# Swapping side chains on a minibinder for protoporphyrinogen oxidase

The target is a bacterial protoporphyrinogen oxidase.

Target sequence: MEKICIIYDSKHNMNTEKLVLSLKETYDSIDIIKVNNFDINTLNNYQKIGLASGIYWRKFSKNIEELLNKILDSDVKNLFFIYTSGVGRVRYEKKLIKRLEEKNKICLGIFSCKGFDNYGPFKLIGGINKGKPNEDDTQNLIKFLKNIY

Starting binder: GLKDARLFRKMLKKAVKLAKKVDKYIDLSDDDIDQEALQYHKNQLRIRAKKVKKSKLSKKNKARLIEFIVETAKMLKRWSGSKDNLIEEILFN

Every structure and outcome here is a computed prediction, untested in the lab.

## A19L+L28W+M75I

In the starting binder, our first reference, A19 rests on the target's F122 and M75 on its Y119 and P121. L28 touches target V90 and makes a backbone hydrogen bond to R91. Against the reference, A19L+L28W+M75I loses heavily on predicted affinity. No reliable bound arrangement emerges, so contacts cannot explain the loss.

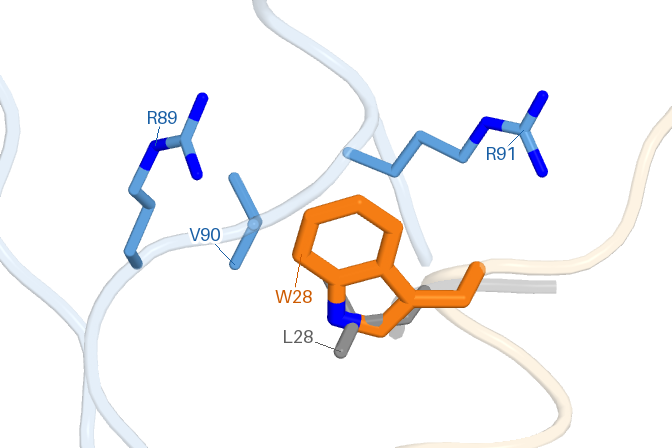
L28W near target R89, V90 and R91, with the old side chain gray, the new one orange and target residues blue. Dashes in these pictures mark polar contacts in a single prediction; the discussion ignores those that don't recur across predictions.

## D23K+L28Q+W79F

Binder D23 touches target V87, close to the negative D117, while L28 meets target V90 and W79 meets target W57. Judged against the reference, D23K+L28Q+W79F confers greatly improved predicted binding.

K23 stays on V87, Q28 hydrogen-bonds to the target's R89 backbone, and F79 reaches both W57 and neighboring R58. Binder I26 also engages R58, though D31 loses its salt bridge there. Relief of charge repulsion plausibly helps, but no swap can take sole credit. This variant becomes the reference.

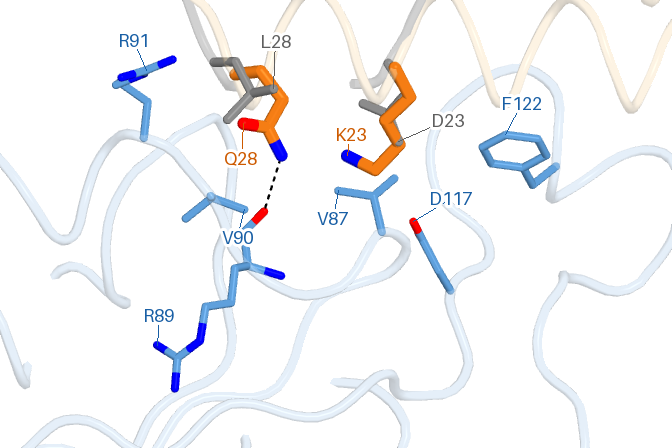
D23K and L28Q near target V87, R89, V90 and D117.

## K23D+I26E+T72V

Binder K23 touches target V87, I26 lies against target W57 and R58, and T72 meets target P121. In the K23D+I26E+T72V variant, the modelled bond is far weaker than in the reference. The binder's placement is uncertain, though added negative charge near D117 and the loss of a greasy contact are possible causes.

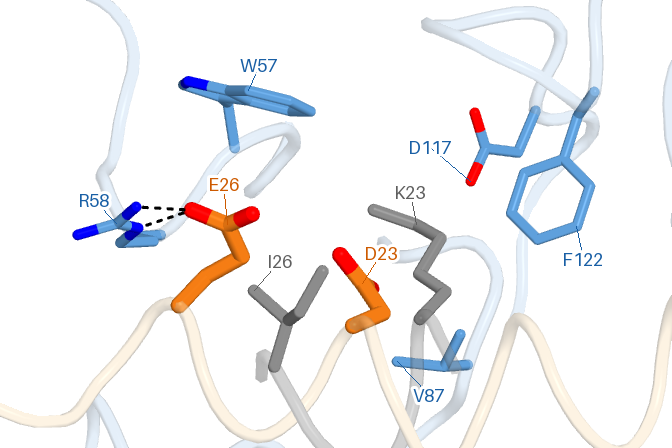
I26E and K23D near target W57, R58, V87 and D117.

## K24L+D27N+R78V

Binder K24 grazes target V87. D27 touches target V87 and V90 and pairs backbones with R91, while R78 leans on target W57 and hydrogen-bonds to Y119. Carrying K24L+D27N+R78V, the binder forms a predicted interaction that roughly matches the reference's.

L24 settles against V87, and N27 keeps the backbone pairing while bonding to V87's backbone. V78 retains only W57, and binder I26 loses its hydrogen bond. Gains and losses may cancel, and the reference stays.

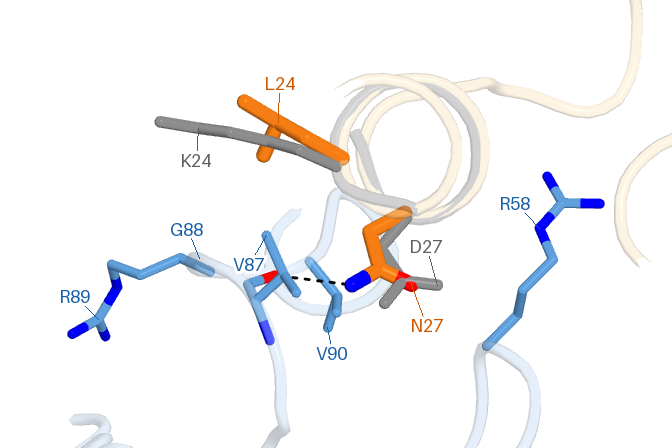
D27N and K24L near target R58, V87 and V90.

## V16M+E67V+E71I

Binder V16 touches target I125, and E67 touches target L124. E71 lies across target P121 and L124 and forms a salt bridge with K123. The computed affinity of V16M+E67V+E71I comes out far behind the reference.

M16 keeps I125, but V67 hardly reaches L124, and I71 trades the salt bridge for contact with target G120. Short, branched side chains may suit this edge less well than long, flexible glutamates.

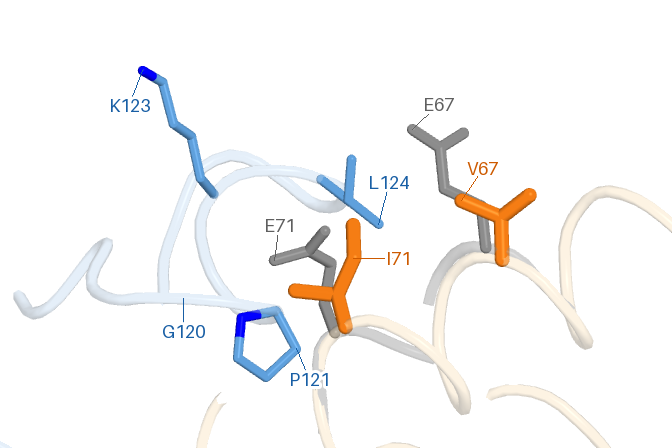
E71I and E67V near target G120, P121, K123 and L124.

## I47K

I47, on the binder's second helix, has no lasting contact with the target. Predicted binding strength for I47K seems level with the reference. The lysine finds no steady partner either, which probably explains the tie.

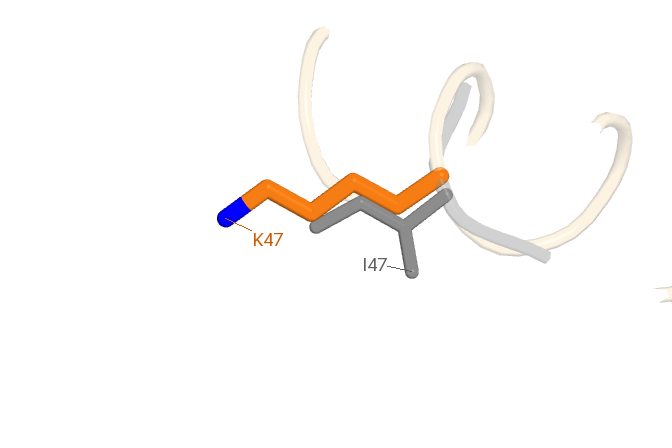
I47K, with no target residue close enough to draw.

## I26V+S29R+R78G

Binder I26 and R78 both touch target W57, while I26 and the loop residue S29 make backbone hydrogen bonds to target R58. Against the reference, I26V+S29R+R78G loses badly on predicted affinity.

V26 keeps only W57, R29 merely brushes R58, and G78 scarcely meets W57. Binder D27 also lets go of target V90 and R91, suggesting that the end of the first helix loosens.

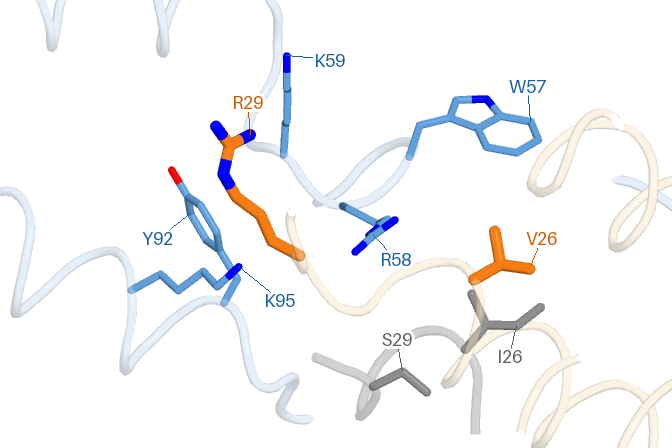
I26V and S29R near target W57, R58, Y92 and K95.

## D27Y

Binder D27 sits on target V87 and V90, its backbone bonded to that of R91. Judged against the reference, D27Y confers diminished predicted binding.

The tyrosine reaches target I55 and R58, hydrogen-bonding to I55's backbone. However, the R91 pairing disappears, as does binder Q28's bond to target R89. Making room for the ring probably pulls this segment out of alignment.

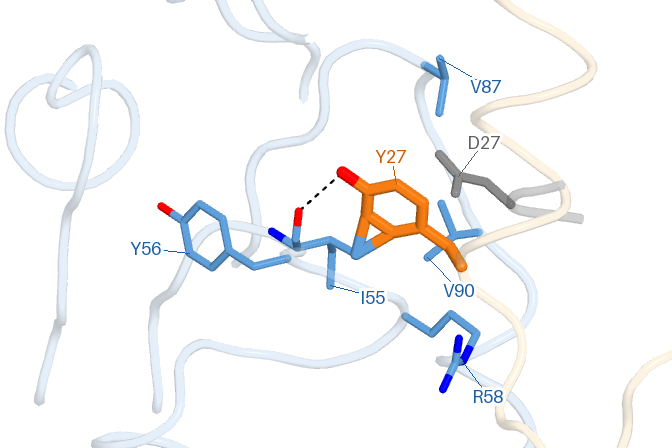
D27Y near target I55, R58, V87 and V90.

## I26W+S29Y+E71Y

Binder I26 and S29 hold target R58, and E71 pairs with target K123. In the I26W+S29Y+E71Y variant, binding is expected to be much weaker than in the reference.

W26 only skims target W57 and R58, Y29 moves to target Y92, K95 and R99, and Y71 cannot form the salt bridge. The bulky rings may displace the binder, outweighing their new contacts.

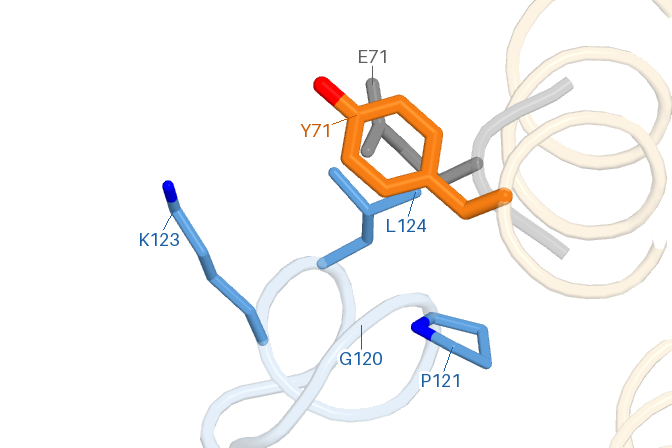
E71Y near target G120, P121, K123 and L124.

## E67S

E67, on the binder's third helix, rests against target L124. Carrying E67S, the binder is predicted to hold the target about as well as the reference does. Serine almost loses L124, so this contact looks dispensable, and the earlier V16M+E67V+E71I loss probably had another cause.

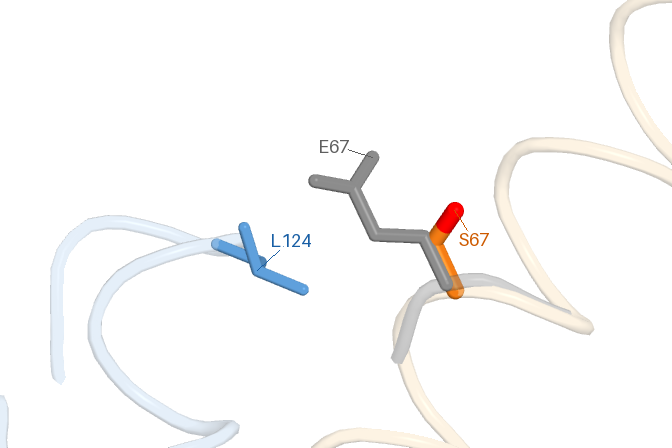
E67S beside target L124.

## K23R

Binder K23 lies against target V87. The modelled affinity of K23R comes out about even with the reference. Arginine adds contact with target F122 and a salt bridge to D117, without evident benefit. Avoiding repulsion here may matter more than forming an ion pair, which must compete with water. Lysine stays.

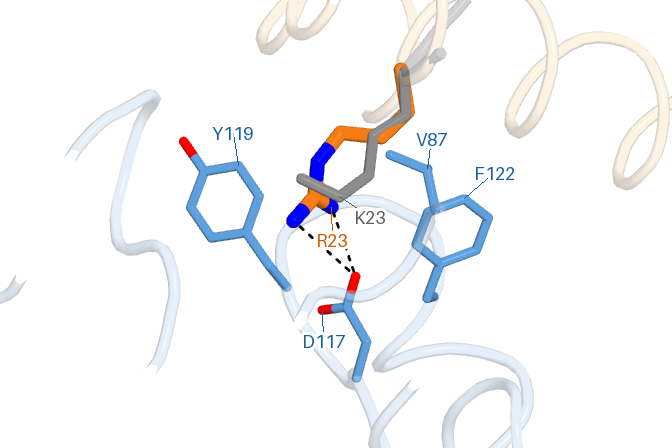
K23R near target V87, D117 and F122.

## S29Y

Binder S29 bonds through its backbone to target R58. Predicted binding strength for S29Y seems far lower than for the reference.

Tyrosine lies against R58, but that hydrogen bond is gone. Binder I26's bond to R58 and D30's salt bridge to target R91 vanish too. This lone swap suggests that the loop's fit depends on serine, perhaps for its small size.

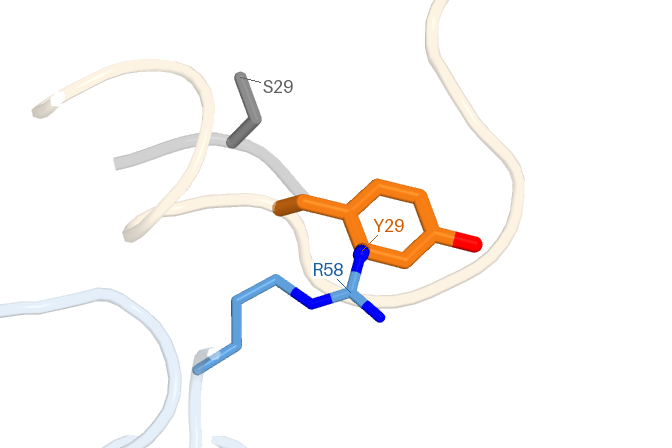
S29Y beside target R58.

## I26W+Q28K+R78L

Binder I26 touches target W57 and R58, Q28 bonds to target R89, and R78 engages target W57 and Y119. Against the reference, I26W+Q28K+R78L loses on computed affinity.

W26 and K28 only graze R58, and L78 keeps just W57. Binder D27 and S29 lose their backbone hydrogen bonds, again hinting that this region is easily knocked out of place.

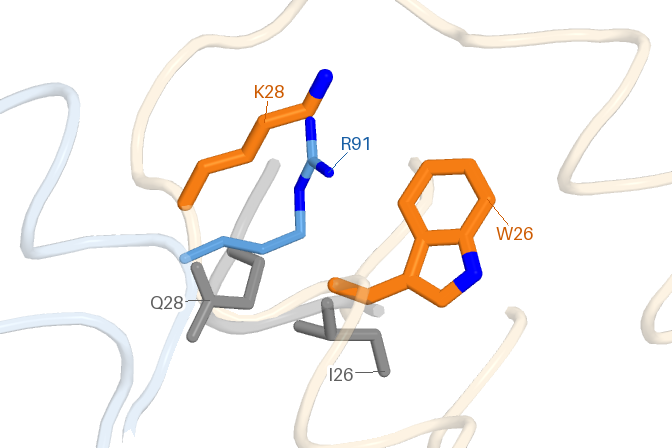
Q28K and I26W near target R91, with the old binder laid onto the new pose.

## K20F+K24W+F68A

Binder K20 touches target F122 and I128, K24 brushes target V87, and F68 covers target P121, L124 and I125. Judged against the reference, K20F+K24W+F68A confers weaker predicted binding.

F20 adds V87, W24 gains nothing, and A68 hardly reaches the target. Stripping a ring from the hydrophobic patch is a likely cost, although it is not tested alone.

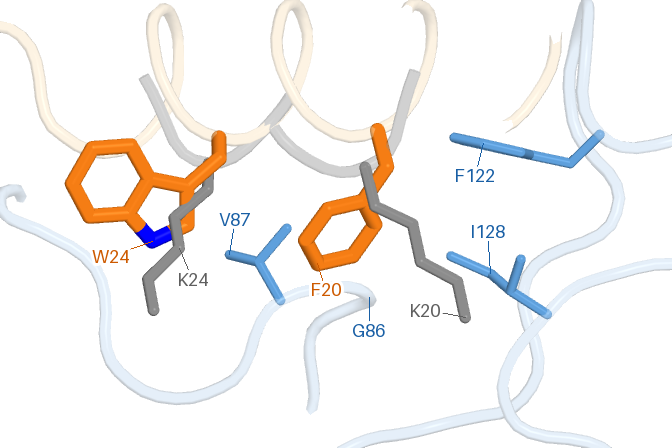
K20F and K24W near target V87, F122 and I128.

## I26Q+S29D+R78F

Binder I26 and S29 hydrogen-bond to target R58, and R78 to target Y119. In the I26Q+S29D+R78F variant, the modelled bond is weaker than in the reference.

Q26 adds a hydrogen bond to the target's Y56 backbone, D29 leaves R58 for a salt bridge with target K95, and F78 keeps only target W57. The backbone pairing of binder D27 and Q28's bond to target R89 both break. The rearranged polar network is apparently a poorer substitute.

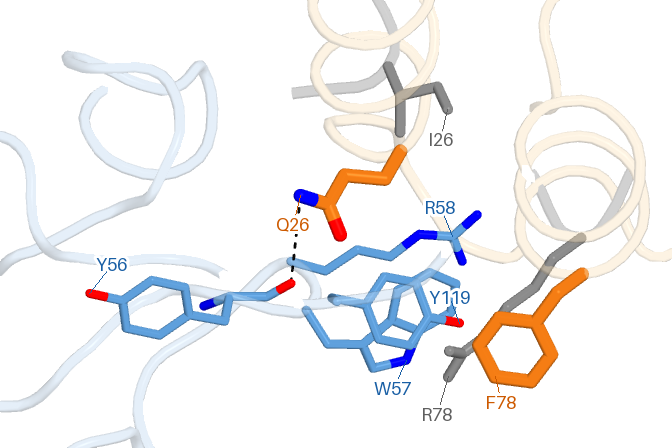
I26Q and R78F near target Y56, W57, R58 and Y119.

## A37K

A37, on the binder's second helix, makes no steady target contact. Carrying A37K, the binder forms a predicted interaction stronger than the reference's, and the swap is kept.

K37 has no steady partner either. Elsewhere, binder K23 gains target W57 and a hydrogen bond to Y56's backbone, while D30 loses its salt bridge. The effect may be indirect, but the contacts do not show how.

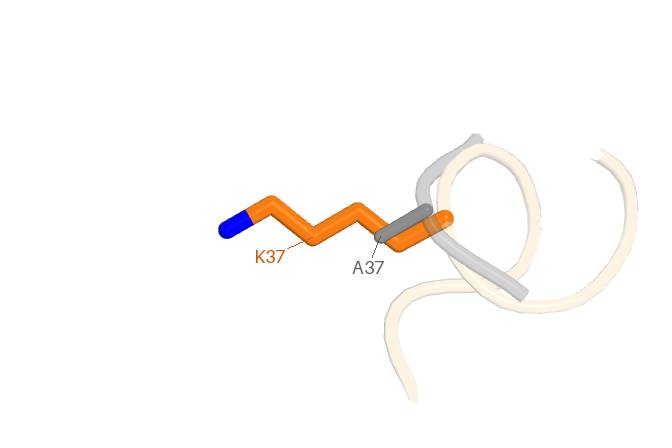
A37K, with no target residue close enough to draw.

## What this target wants

The best design carries D23K+L28Q+A37K+W79F and is predicted to bind far better than the start.

Final binder: GLKDARLFRKMLKKAVKLAKKVKKYIDQSDDDIDQEKLQYHKNQLRIRAKKVKKSKLSKKNKARLIEFIVETAKMLKRFSGSKDNLIEEILFN

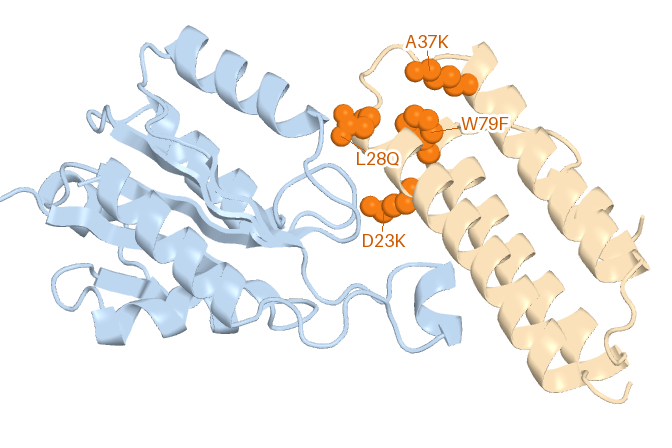
The final complex, with the target pale blue, the binder pale orange and the changed side chains as orange spheres.

The predictions favor nonpolar cover for the target's P121, F122, L124 and I125, supplied by binder L12, V16, A19 and F68. Binder I26, M75, R78 and F79 gather around target W57. Position 23 does well with lysine or arginine, and lysine beats alanine at 37 for unclear reasons.

They also favor modestly sized polar residues where the first helix ends: aspartate or asparagine at 27 to preserve backbone pairing with target R91, glutamine at 28 for target R89, and serine at 29 for target R58. Binder positions 47 and 67 look tolerant.

They disfavor tyrosine at 27 or 29 and, on the evidence of combined swaps only, an acid at 23, replacing I26 or E71, and shrinking F68. On this surface, new contacts seldom appear to repay disturbing the backbone hydrogen bonds at 27 and 29.